The target is a homing endonuclease associated repeat-containing protein from Eubacteriales.

Target sequence: MENKTFQEGRSFNRKVIGRTKEALRALNVQFAQEHAEDSDDMLLEYVRQEAVRFGFTPNAGEIIGGAYISFRFGGWKHVIAAAGLPSPKRQRPITSRKIFQDEFERQTQLYARELRDQEAEEHPEKAGKP

Starting minibinder sequence: RSRAAGRLGSSAEALRAPLRPFVDWMAKRLKSDPDADPDDTKDEIMKRVKDRFGPEELVDVYFIMDDAIEELELELEEEEDQ

Folding the sequences together gives this model.
Amino acid sequence: MENKTFQEGRSFNRKVIGRTKEALRALNVQFAQEHAEDSDDMLLEYVRQEAVRFGFTPNAGEIIGGAYISFRFGGWKHVIAAAGLPSPKRQRPITSRKIFQDEFERQTQLYARELRDQEAEEHPEKAGKP
Amino acid sequence: RSRAAGRLGSSAEALRAPLRPFVDWMAKRLKSDPDADPDDTKDEIMKRVKDRFGPEELVDVYFIMDDAIEELELELEEEEDQ
Repeated sequence: MENKTFQEGRSFNRKVIGRTKEALRALNVQFAQEHAEDSDDMLLEYVRQEAVRFGFTPNAGEIIGGAYISFRFGGWKHVIAAAGLPSPKRQRPITSRKIFQDEFERQTQLYARELRDQEAEEHPEKAGKP
Repeated sequence: RSRAAGRLGSSAEALRAPLRPFVDWMAKRLKSDPDADPDDTKDEIMKRVKDRFGPEELVDVYFIMDDAIEELELELEEEEDQ
């Protein structure tokens, strides 16, 4: 009857994946709001700095703000050409991207904490007795 | 009439219906043309919808299309492995 624990682990991971995607969308929306007045040159320099940090030319989906910057330039191909960067490789699967993995780790901690808080609320006799 | 309540700039769900024809076009194109580049279909759709949506909504559009491409690519890989 170990299937219950295994299925609970799979349910946890699916929830964290969904939370991670939503968090990354929120970060990209925030980027669009915060950088709405940035010049084209400021956005291109950001992309160049991210390429240096990665060690390769990223795709739009691999950096925070890539969707907005792609919109500003009419396509990621135009961003890369204007930045003077080599063509990127094929875009990595969503769950393999560095920004996804970093946020997934954060959401793992946050969701685990929320579940502990819910358990404490449902079983107050066991909870938080300092 | 209030537009502040129910603003969905951080949610993709409200955008799925208006995007359905574009996602269907993309899937049909990618299934029928082995030389089609998914990134090109994404760029084409963004150009077609850029005047319908604000910058925040276009972020959600990008993520909806990215998810759809990944799901299609996983389907195609599974079929080839069989």

All structures and effects on binding described here are computational predictions, not measurements.

## Design 1

Binder S32, in helix 1, has no lasting contact with the target. Is S32G deleterious to binding?

No, it is predicted to be about neutral. G32 makes no lasting contact either, which probably explains the indifference. The starting sequence remains the reference, the best design so far, on which each new one is built.

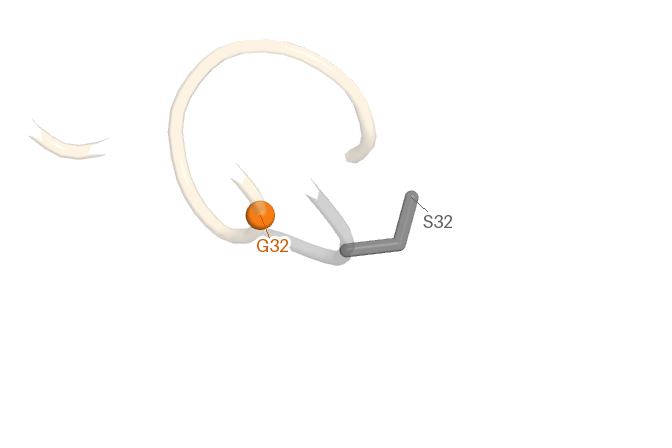
Close-up of S32G, with the old side chain gray and the new residue orange; target residues, blue in these views, are too distant to appear. Dashes in these pictures mark polar contacts in a single prediction; the text goes by what most predictions agree on, which may be fewer bonds.

## Design 2

Binder D67, in helix 3, forms a salt bridge with target K21. What happens to binding with D67V?

Predicted binding deteriorates sharply, and the binder cannot be placed reliably. Valine cannot pair with lysine's positive charge, so that pairing likely matters.

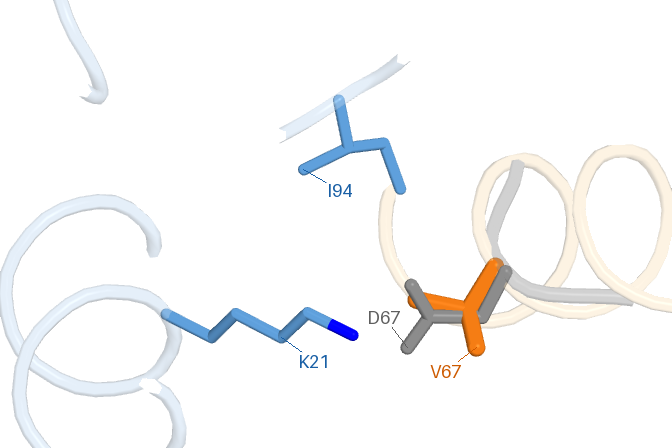
D67V laid onto the earlier pose, with target K21 and I94.

## Design 3

Binder E70, in helix 3, rests against target I94. How would one characterise the effect of E70K?

Strongly unfavourable: predicted binding suffers and no dependable pose emerges. The reversed charge may be repelled by nearby target R97.

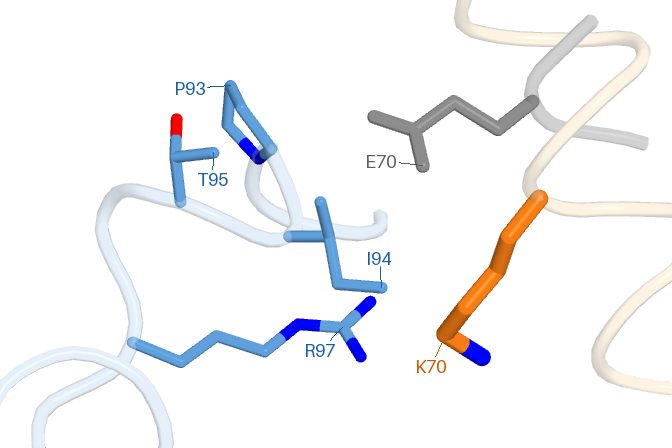
E70K with target P93, I94, T95 and R97.

## Design 4

Binder K42, in helix 2, grazes target Q91. Binder Y62, in helix 3, lies against target A60, G61 and A67 and hydrogen-bonds to the G61 backbone. Is K42Q+Y62M deleterious?

Yes, severely so in the prediction, which leaves the pose uncertain. Losing the aromatic ring is a plausible cause, but neither substitution is tested alone.

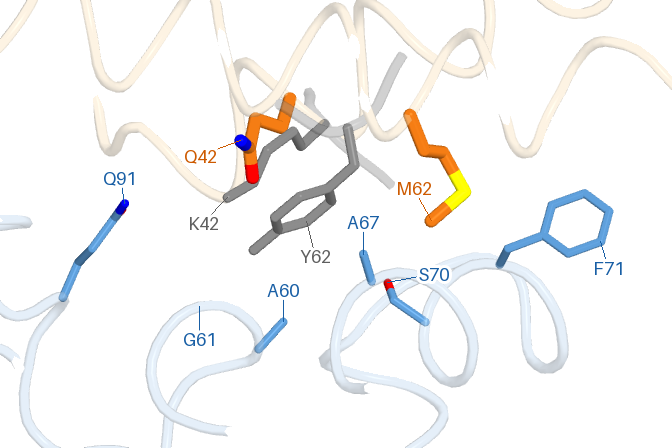
K42Q+Y62M with target A60, G61, A67, S70, F71 and Q91.

## Design 5

In helix 3, binder F63 nestles against target L24, R25 and N28, while binder E73 has no lasting target contact. What happens with F63E+E73P?

Predicted binding falls steeply, with no credible placement. Glutamate replaces a hydrophobic ring with a charge and proline may break the helix, so either could be responsible.

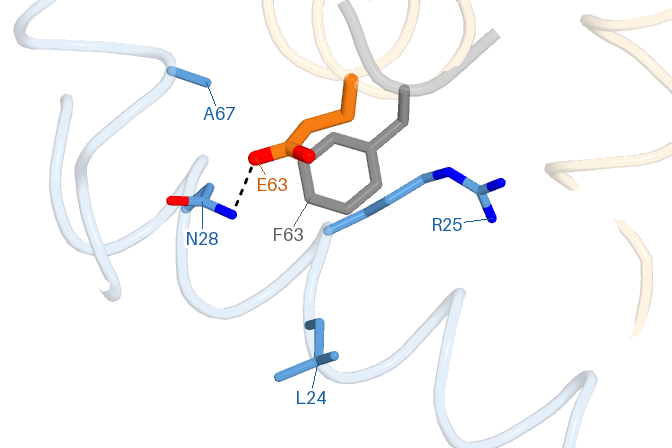
F63E with target L24, R25, N28 and A67.

## Design 6

Binder Y62 covers target A60, G61 and A67, hydrogen-bonding to the G61 backbone. What is the effect of Y62W?

Favourable: predicted binding improves, and this becomes the reference. W62 covers the same residues without the hydrogen bond, suggesting that a broad ring suits these small residues more than a hydroxyl does. Elsewhere, binder D60 gains a salt bridge with target R25, while binder F63 loses touch with target L24 and binder D66 loses its hydrogen bond to target Q91.

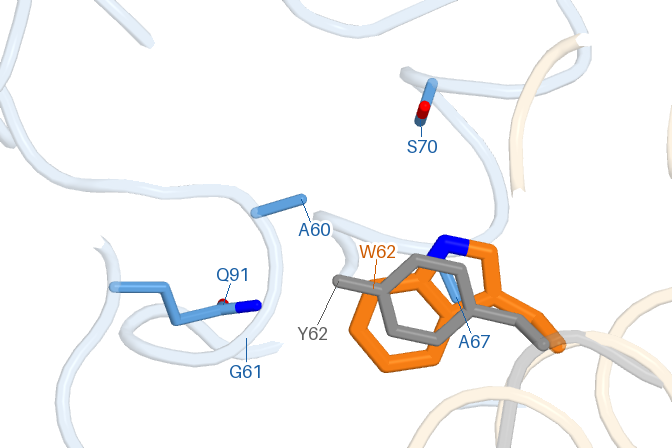
Y62W with target A60, G61, A67, S70 and Q91.

## Design 7

Binder R1, in a loop, has no lasting target contact, while binder L58, in helix 3, leans on target F71. Is R1E+L58P deleterious?

Yes, predicted binding is far weaker and the pose unresolved. Proline is the likelier cause, since it removes leucine's hydrophobic bulk and can distort the helix, though the two are not separated.

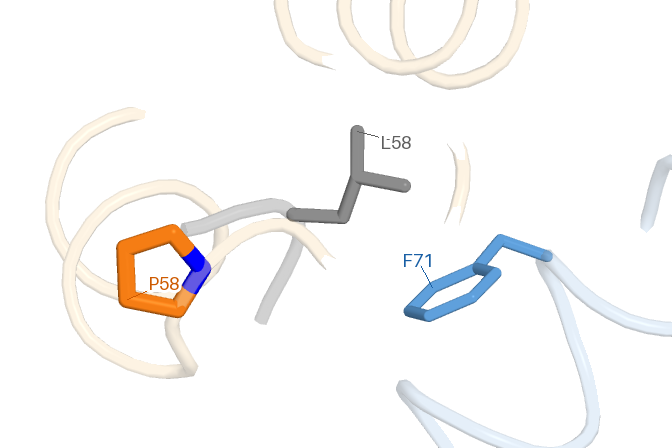
L58P laid onto the earlier pose, with target F71.

## Design 8

Binder V59, in helix 3, sits against target N28 and V29. What happens with V59T?

Predicted binding deteriorates greatly. T59 keeps only the contact with target V29. Threonine is about valine's size, so its hydroxyl is probably unwelcome in this largely nonpolar spot.

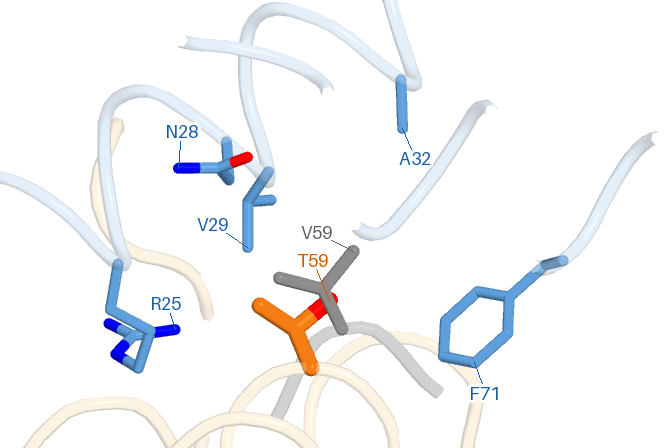
V59T with target R25, N28, V29, A32 and F71.

## Design 9

Binder F63 now touches target R25 and N28. How does F63D affect binding?

Very unfavourably: predicted binding suffers and no trustworthy pose is found. A short, charged aspartate presumably cannot fill the space the ring occupied.

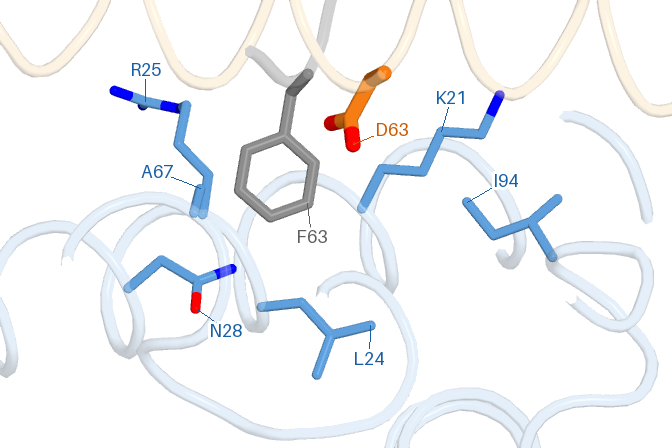
F63D with target K21, L24, R25, N28, A67 and I94.

## Design 10

In helix 3, binder E56 touches target V29 and hydrogen-bonds to target Q33, while binder M65 has no lasting target contact. Is E56A+M65L deleterious?

No, it is predicted to be advantageous and becomes the reference. A56 only brushes target V29 and Q33, L65 makes no lasting contact, and binder V59 gains contact with target F71. The hydrogen bond appears dispensable. The helix may sit more snugly, but neither substitution can be credited alone.

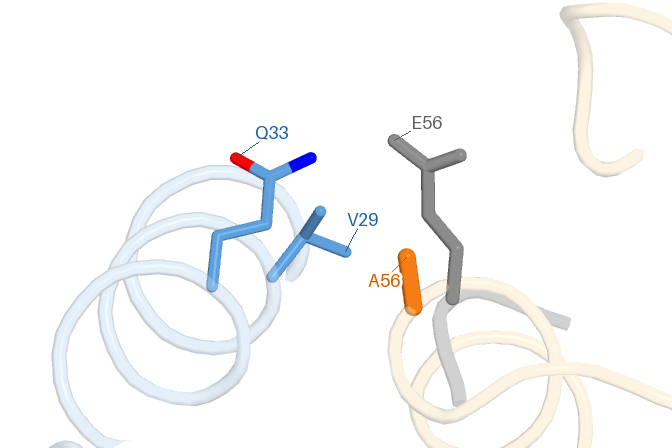
E56A with target V29 and Q33.

## Design 11

In this reference, binder F63 meets target R25, N28 and A67. What happens with F63D here?

Predicted binding again drops sharply, without a reliable pose. The changes elsewhere apparently cannot make up for the missing ring.

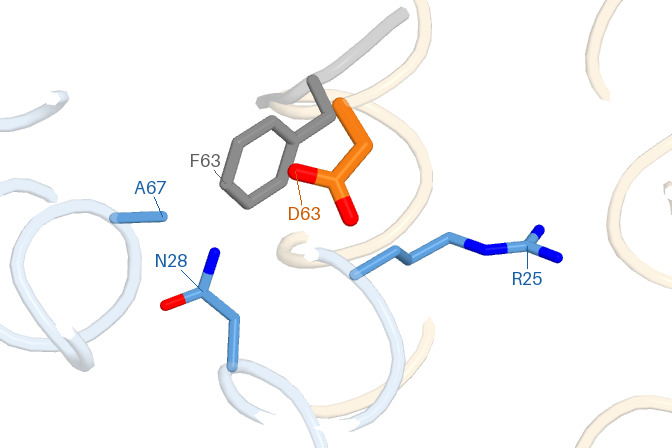
F63D with target R25, N28 and A67.

## Design 12

Binder D66, in helix 3, forms a salt bridge with target R97. How would one characterise D66V?

Strongly unfavourable: predicted binding suffers. The binder shifts, and V66 finds no lasting partner, suggesting that the charge pair helps hold the helix in position.

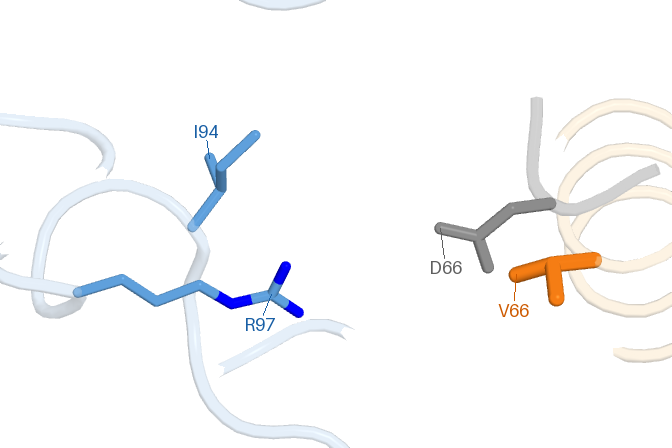
D66V with target I94 and R97.

## Design 13

Binder V59 fits against target N28, V29 and F71. Is V59Y deleterious?

Yes, by a wide predicted margin. The pose moves, with Y59 meeting target A32, Y68 and F71. Binder M46 loses contact with target F71, and binder F63 with target A67. Tyrosine seems too bulky here, displacing its neighbours to make its own contacts.

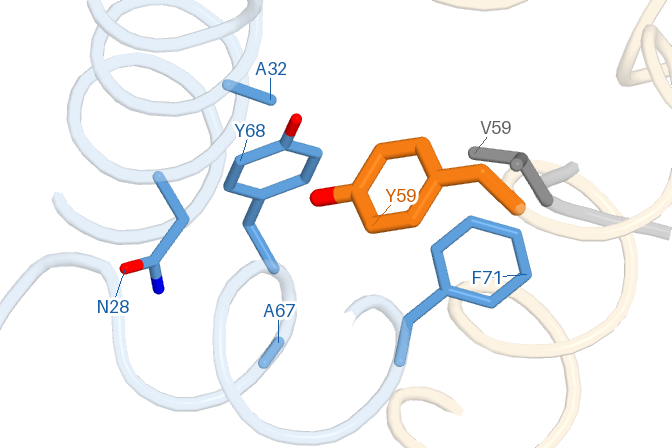
V59Y, with the old binder laid onto the new pose, beside target N28, A32, A67, Y68 and F71.

## Design 14

Binder D60, in helix 3, forms a salt bridge with target R25. What happens with D60V?

Binding probably improves, and this becomes the reference. V60 only skims target R25 and V29, so the contacts do not readily explain the gain. The salt bridge may have been worth less than the cost of partly shielding an aspartate from water.

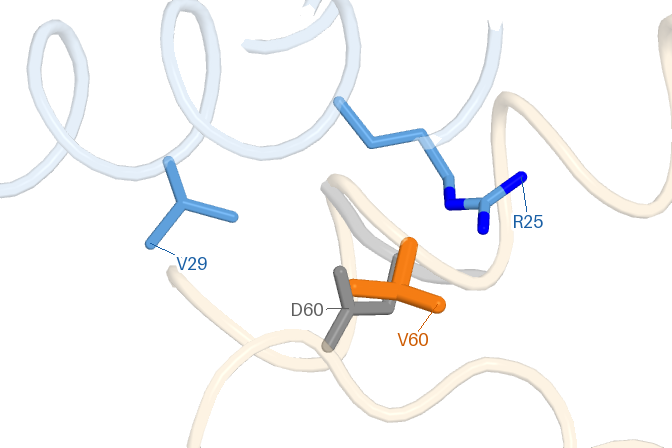
D60V with target R25 and V29.

## Design 15

Binder F63 still contacts target R25, N28 and A67, while binder A68, in helix 3, has no lasting target contact. What is the effect of F63D+A68V?

Very unfavourable: predicted binding suffers. D63 touches target R25 and forms a salt bridge with it, V68 makes no lasting contact, and binder V59 loses target Y68. Given the results for F63D alone, the lost ring is the likely cause.

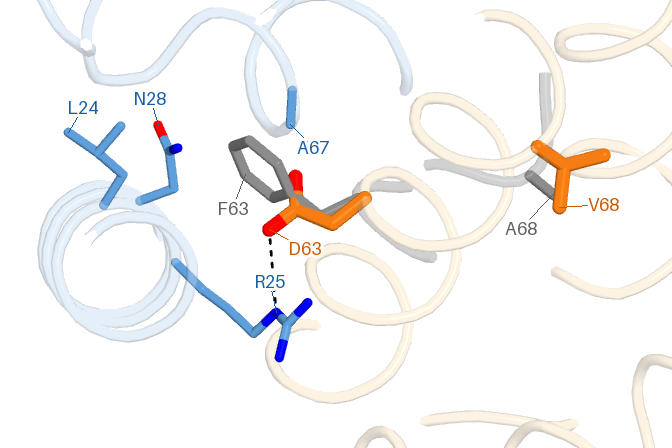
F63D+A68V with target L24, R25, N28 and A67.

## Design 16

Binder L8, in a loop, has no lasting target contact, and binder F63 lies against target R25, N28 and A67. Is L8Y+F63D deleterious?

Yes, heavily so in the prediction. Y8 finds no lasting partner, D63 pairs with target R25, and binder V59 loses target F71. Again, a salt bridge seems a poor replacement for the ring.

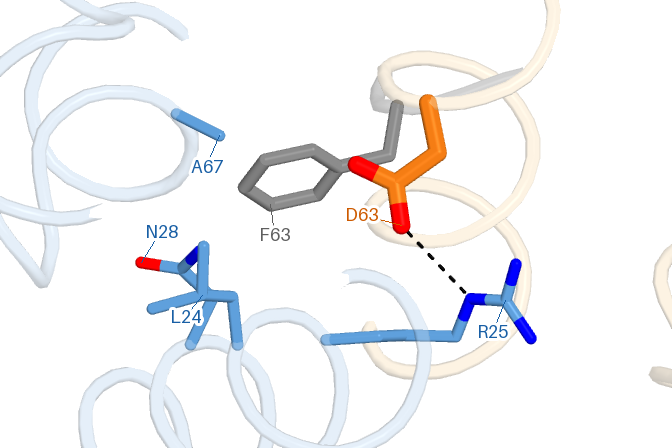
F63D with target L24, R25, N28 and A67.

## What does this target want from a binder?

The best design overall is design 14, carrying E56A+D60V+Y62W+M65L. Its modelled interface is confident, and it is predicted to bind far better than the start.

Its sequence: RSRAAGRLGSSAEALRAPLRPFVDWMAKRLKSDPDADPDDTKDEIMKRVKDRFGPAELVVVWFILDDAIEELELELEEEEDQ

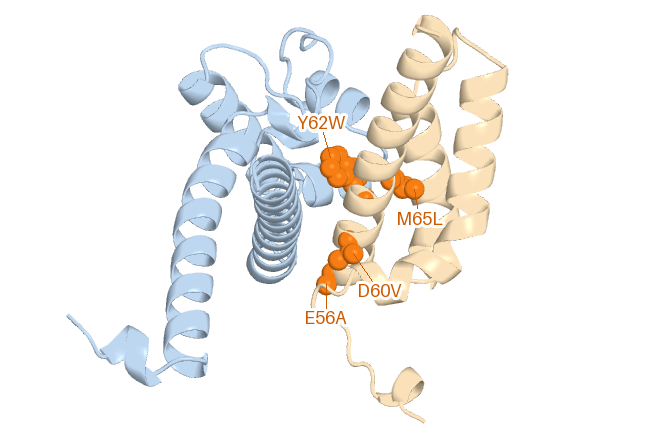
The final complex, with the target pale blue, the binder pale orange and side chains that differ from the start as orange spheres.

The predictions favour an interface carried by binder helix 3, with a hydrophobic stretch followed by an acidic one. Binder position 59 suits a compact, nonpolar valine against target N28, V29, Y68 and F71. Position 62 favours tryptophan over target A60, G61 and A67, and position 63 phenylalanine against target R25, N28 and A67. Binder L58 and M46 also contact target F71, though neither is changed alone.

Acidic side chains are favoured at binder 66 and 67, pairing with target R97 and K21 respectively, and at 70, where glutamate touches target P93 and I94 and hydrogen-bonds to the I94 backbone. Binder D40 pairs with target K77, but is untested. Not every polar contact needs keeping: predictions improve with valine at binder 60, and with alanine at 56 alongside leucine at 65.

The predictions argue against a polar or bulky residue at binder 59, an acid at 63, valine at 66 or 67, lysine at 70 and, less certainly, proline within helix 3.